The surface covered by the binder was a largely hydrophobic stretch of β-strands and adjoining loops on the target, a 4'-phosphopantetheinyl transferase superfamily protein from the Terrabacteria group. Every structure and binding effect described here was predicted computationally, and none was measured.

Target sequence: MQFSYGPCGKPEIAANSDCKGICFNLSDSQGLALYAVTRGRKIGVDLEQIRAVPNMEEIADRFFSQQESAALQSVAAEEKARAFFNCWTRKEAYIKAMGDGLSFPLDKFSVSLIPGEPAKLLNVEGDRSAPERWYLKELVTAPDCIAAIAVECKGDRALEIINWELVRSFEF

Starting sequence of the 71-residue minibinder: MKLRFYLGDYYLEIEYDEETNELNVYADDPADAEALKESLEEYFLKNDTRNLLRGEDREQKGDVGIIQVEL

Predicted complex (target, then binder):
């Protein structure tokens, strides 16, 4: 068994085959860390602090899909930062789960981003079944943070027994 | 402190002893335990082990376990 570091610098367990053993991913942002663990599934997590985004439209035009950029433009001004980080964290979680970092074209897949609506992988160019093979979820965390997780689904309704627990077992 | 994960039928346990500052991982497959332990130690050693893992024992059952830590 060997560890590998993806292009984004986070260590993960890599076997000579798909994530058959324990898979994990972490993300941290000033003062908070999320560490996700599963077995036999690709997994990615991303955490960001909500902040002002200078040149938000330019960044979206460059890195978001056309569908995502249009959705972002429809969001009320006071919610655009939250919508932007919804999109950003969901895309990053998916990319990290794939193990490629930025090598996959960011504008060639779409995630949901409207505040208050469920996190979802909407489409991936060249992979019409991807939305059915991936589970995305917004993770509830600190009020000034946005986080998302992406987990590989291995098929049909049997995977809907996935239970998510946000554990705060580590306190100072 | 112990975090127990029942990932389906697979048992995984993360234990941190704040008195000895020792992190231990147990799993049905010892190789998985060793790999996860190395990853956790690398992260926490890199960020100063005095970011103590404290709290009550917890148990998680399902397909994914999530650990949230305030640094």

In the starting model, the binder's fifth strand paired with the target's backbone at Ala33, Tyr35 and Val37, while its first helix lay across the target's Ile22, Phe24 and Tyr35. Each variant was built on, and compared with, the best design so far, termed the template. All substitutions were in the binder.

The first variant, L36R+Y43K, altered the helix, where Leu36 had rested on the target's Phe24 and Tyr43 had touched its Leu26, Asp28 and Ala33, hydrogen-bonding to the aspartate. Predicted binding was greatly diminished. Neither new residue could be placed reliably against the target. Charges were probably costly on this mostly nonpolar face, although the two effects could not be separated.

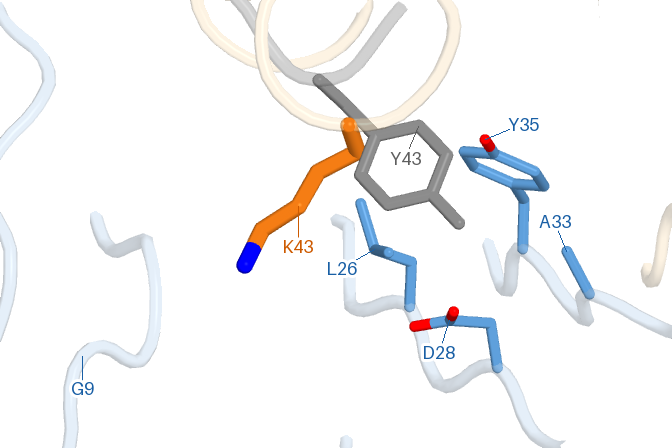
Y43K near the target's Leu26, Asp28, Ala33 and Tyr35, with the old side chain gray, the new one orange and target residues blue. In every panel, a dashed line is a polar contact in that particular model; the text counts only contacts that most of the models share.

R58Y replaced a fourth-strand arginine that had no persistent contact with the target. This binder roughly matched the template in predicted binding. The tyrosine leaned against the target's Trp164, but the added contact brought no evident benefit and the substitution was not kept.

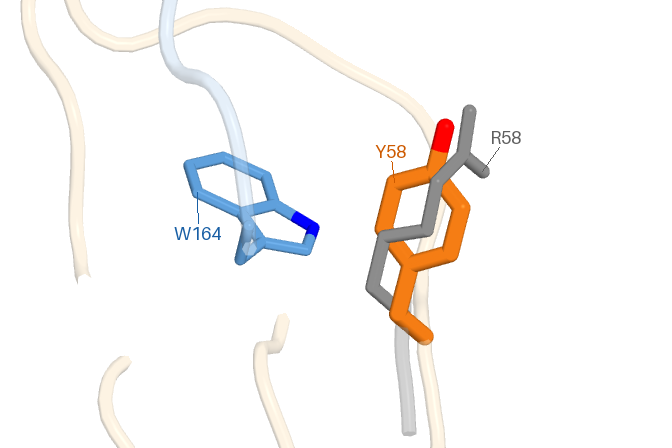
R58Y beside the target's Trp164, with the old binder superposed on the new pose.

E15D+E70K changed Glu15, which had no stable target contact, and Glu70, which only grazed the target's Gly31, Leu32 and Arg168. After these substitutions the computed affinity was higher, and the variant became the template. Asp15 remained uninvolved. Lys70 formed a salt bridge with the target's Glu165, lay along Leu32 and Val167, and made backbone hydrogen bonds with Leu166 and Arg168. Charge reversal near a target glutamate was the likelier cause, though it was not tested alone.

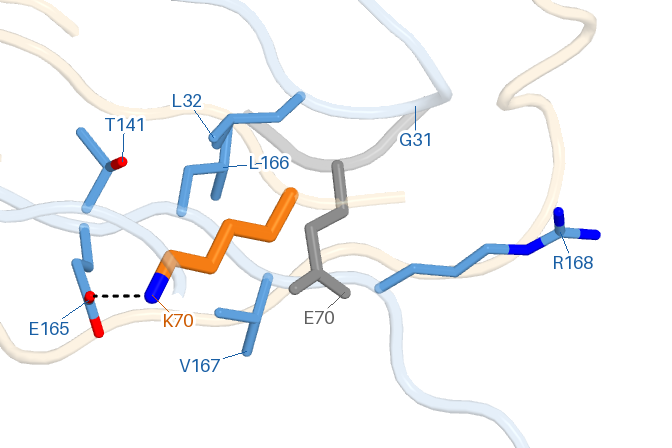
E70K among the target's Leu32, Glu165, Leu166, Val167 and Arg168.

V69I was examined next, at a fifth-strand valine whose backbone hydrogen-bonded to the target's Ala33. Modelled binding was enhanced, and the substitution was carried forward. Ile69 kept that bond and reached the target's Tyr35 and Leu166. Its extra carbon presumably filled space between them while preserving the β-branching that suits a strand.

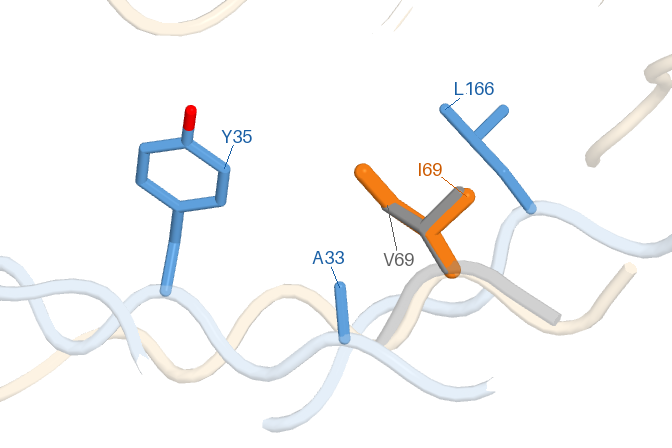
V69I with the target's Ala33, Tyr35 and Leu166.

D32F+Y43F returned to the helix. Asp32 had touched the target's Gly21 and Ile22 and hydrogen-bonded to the Ile22 backbone, while Tyr43 now sat against the target's Asp28 and Ala33. The resulting binder was predicted to underperform the template. Phe32 contacted the target's Ile22 and Phe24, and Phe43 extended to Gly31 and Leu32. The added nonpolar contact may not have repaid the lost hydrogen bond at position 32.

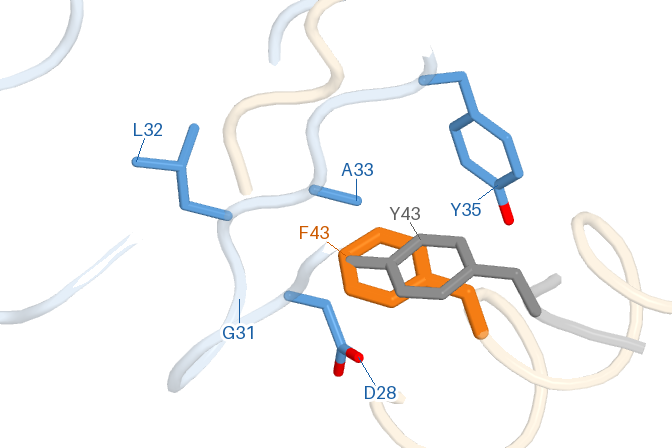
Y43F near the target's Asp28, Gly31, Leu32 and Ala33.

In F5M+L40F+G65A, the original Phe5 had touched the target's Ile162, Leu40 had met Tyr35 through side chain and backbone, and Gly65 had paired with the Val37 backbone. The expected affinity rose, and all three substitutions entered the template. Met5 lay against the target's Trp164, Phe40 kept the Tyr35 contacts, and Ala65 retained the pairing while touching Ile162. Replacing glycine may have steadied the strand, but no substitution could be credited individually.

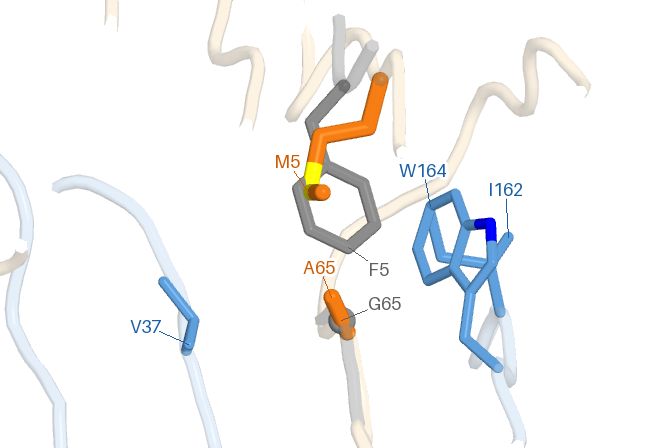
G65A and F5M with the target's Val37, Ile162 and Trp164.

A65I+I66N altered that alanine and its neighbour Ile66, which nestled among the target's Ala36, Leu139 and Ile149 and made backbone bonds with Ile162 and Trp164. The fifth strand was thus by now paired with target strands on both sides. Predicted binding was diminished. Ile65 touched the target's Trp164 instead of Ile162, and Asn66 hydrogen-bonded to Asn163 but gave up the hydrophobic contacts. The pairing survived at both positions, suggesting that side-chain fit was responsible.

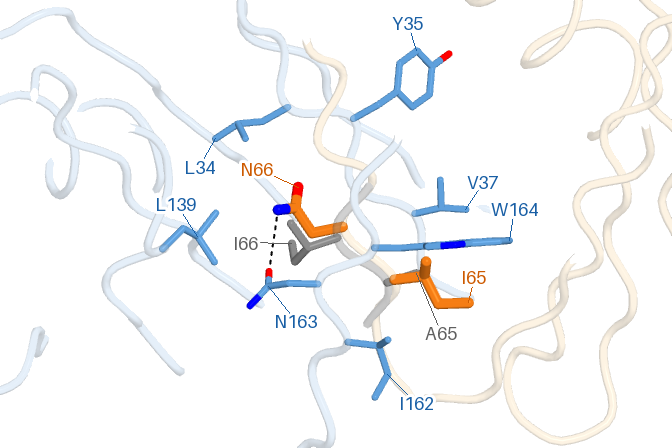
I66N and A65I near the target's Val37, Leu139, Ile162, Asn163 and Trp164.

F40V+I66W replaced the phenylalanine lying against the target's Tyr35, together with the same enclosed isoleucine. In the prediction, this binder fell far short of the template. Val40 still contacted the target's Tyr35, while Trp66 met Leu34, Leu139, Thr141 and Asn163, missing Ala36 and Ile149. The indole was probably too large for the isoleucine's site, and valine, a poor helix former, may have added to the loss.

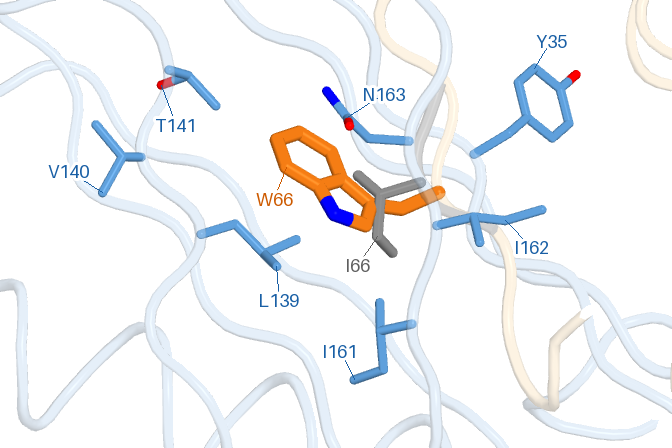
I66W near the target's Leu139, Thr141, Ile162 and Asn163.

K46L+N51R+I69A changed Lys46, which had no lasting target contact, Asn51, which touched and hydrogen-bonded to the target's Arg168, and Ile69, which lay against its Tyr35 and Leu166. The computed affinity was lower afterwards. Leu46 did not engage the target, Arg51 brought a like charge close to the target's Arg168, and Ala69 kept only its backbone bond. Repulsion and lost packing were both plausible causes, the latter consistent with V69I.

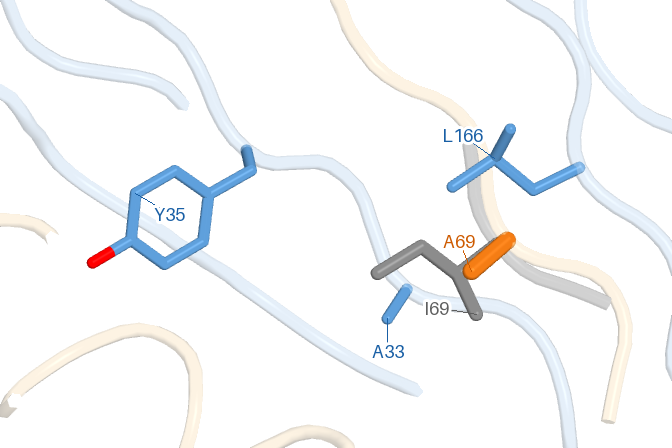
I69A with the target's Ala33, Tyr35 and Leu166.

L12Y+I67L involved Leu12, which brushed the target's Ile22 and Val37, and Ile67, which paired with the Tyr35 backbone and contacted Trp164 and Leu166. Modelled binding was weakened. Tyr12 met the target's Ile22 and hydrogen-bonded to Arg39, while Leu67 kept the pairing and Trp164 but exchanged Leu166 for Tyr35. The contacts offered no clear explanation, although leucine favors strands less than isoleucine does.

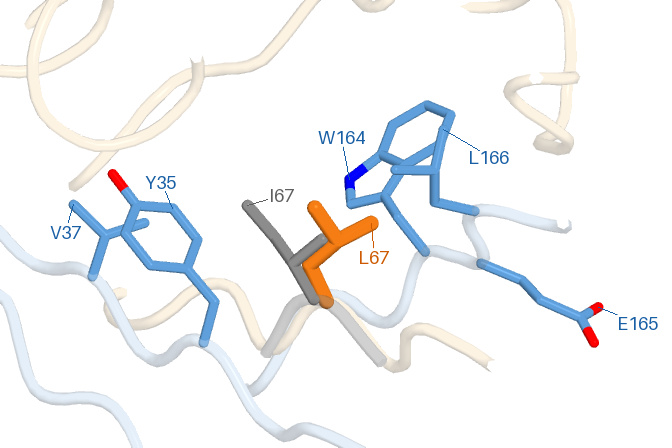
I67L near the target's Tyr35, Trp164 and Leu166.

I66T changed only the isoleucine seated among the target's Ala36, Leu139 and Ile149. The binder was predicted to bind less well than the template. Thr66 kept the pairing and added hydrogen bonds to the target's Asn163 and Ile162 backbone, but of the hydrophobic cluster it reached only Leu139. Taken with the asparagine and tryptophan variants, this suggested a site needing a medium-sized aliphatic side chain, for which polar bonds were a poor exchange.

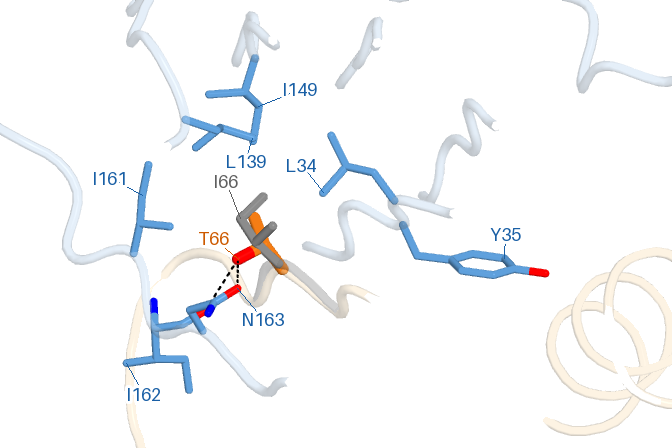
I66T among the target's Leu139, Ile149, Ile162 and Asn163.

L3V+L71Y altered both ends of the binder, where Leu3 touched the target's Trp164 and Leu166, and Leu71 touched Gly31 and bonded to its backbone. Following these substitutions, the expected affinity fell. Both new residues retained the old partners, and Tyr71 also reached the target's Leu32, so the contacts did not account for the decline.

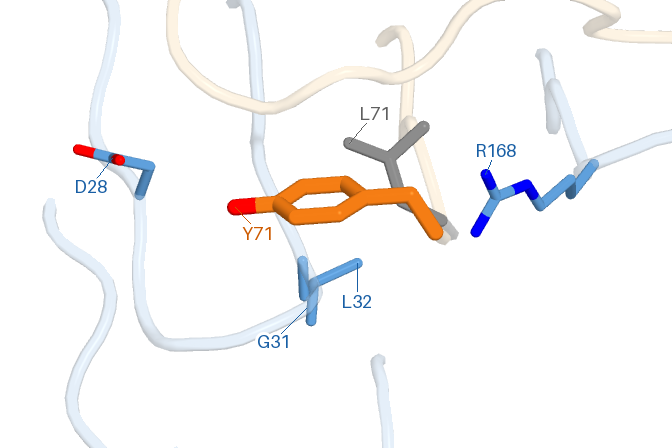
L71Y near the target's Asp28, Gly31, Leu32 and Arg168.

F40M+V64M was then examined. Phe40 had contacted the target's Tyr35 through side chain and backbone, and Val64 had touched Val151 while pairing with Glu160 and Ile162. Predicted binding was enhanced, and this variant became the template. Met40 stayed against the target's Tyr35 without the backbone bond. Met64 kept its pairing and extended among the target's Thr38, Ile149, Val151, Leu159 and Ile161. The flexible chain appeared to fill a pocket that valine had left partly empty, though its effect was not isolated.

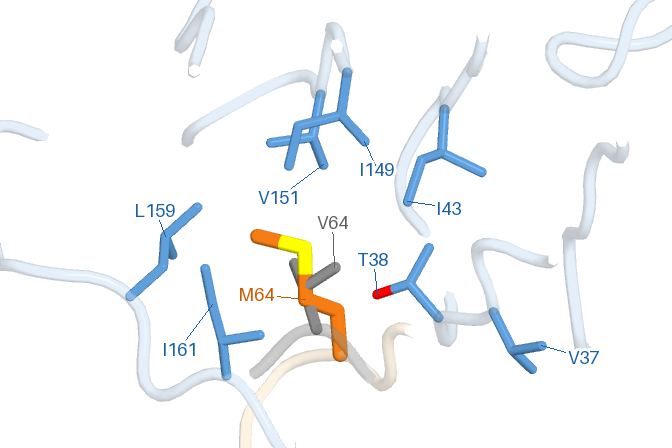
V64M among the target's Thr38, Ile149, Val151, Leu159 and Ile161.

M5F+L53Y restored phenylalanine at position 5, where methionine now only skimmed the target's Ile162, and replaced a loop leucine resting on its Leu166 and Val167. This binder underperformed the template in modelled binding. Phe5 contacted the target's Ile162, while Tyr53 made a backbone bond to Val167 but lost the leucine's packing. That loss, with the disappearance of the backbone bond between the binder's Leu52 and the target's Ser169, suggested a less well-seated loop.

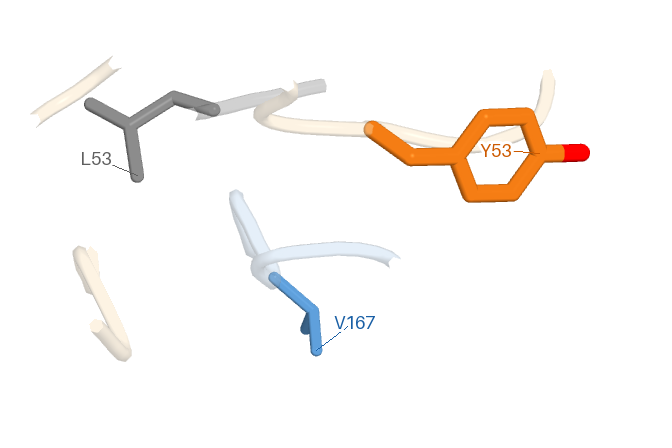
L53Y beside the target's Val167, with the old binder superposed on the new pose.

R58D+M64Y replaced Arg58, by then hydrogen-bonded to the backbone of the target's Asn163, and the pocket-filling Met64. The computed affinity after this change was lower. Asp58 lost the bond and only grazed the target's Trp164. Tyr64 kept most of the methionine's partners and added the target's Ile43 and Tyr135, but left Thr38. Either the lost bond or a poorer fit of the rigid ring could have been responsible.

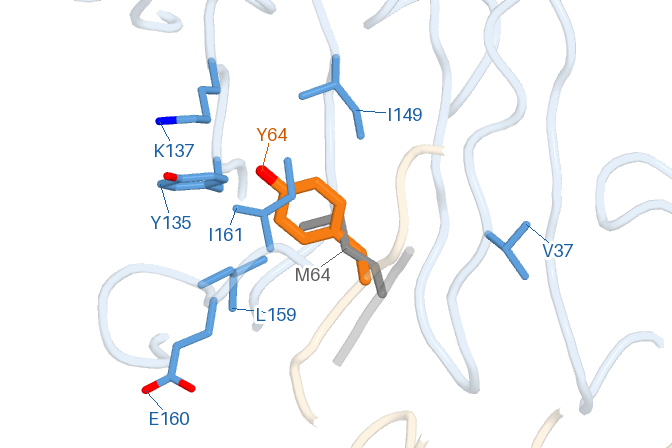
M64Y near the target's Tyr135, Ile149, Leu159, Glu160 and Ile161.

The best design overall was therefore the F40M+V64M variant, which differed from the start by F5M+E15D+L40M+V64M+G65A+V69I+E70K. It was predicted to bind far better than the starting design, with a confidently modelled interface.

Final sequence: MKLRMYLGDYYLEIDYDEETNELNVYADDPADAEALKESMEEYFLKNDTRNLLRGEDREQKGDMAIIQIKL

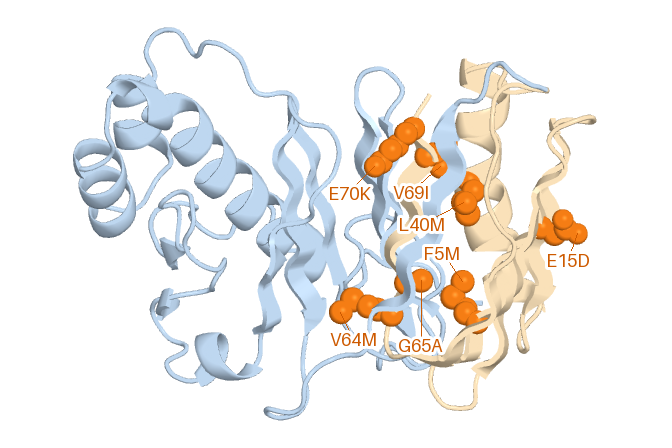
The final complex, with the target pale blue, the binder pale orange and the side chains that differ from the start shown as orange spheres.

Overall, the predictions favored a binder whose fifth strand paired on one side with the target's Gly31 to Val37 and on the other with its Glu160 to Arg168, and whose side chains fitted the adjoining hydrophobic sites. The best-supported preferences were isoleucine at binder position 66, against the target's Ala36, Leu139 and Ile149, and isoleucine at 69, against its Tyr35. Combined substitutions further supported a long, flexible nonpolar residue at 64, a small one at 65, isoleucine at 67, and lysine at 70 opposite the target's Glu165. The favored helix presented Leu36, Met40 and Tyr43 to the target's Phe24, Tyr35 and Ala33, with Asp32 bonded to its Ile22 backbone, and the loop kept Leu53 against the target's Leu166 and Val167. The predictions argued against polar or oversized residues at 66 and, less directly, against charges at 36 and 43, alanine at 69, and arginine at 51 beside the target's Arg168. Extra aromatic contacts or hydrogen bonds did not by themselves improve predicted binding.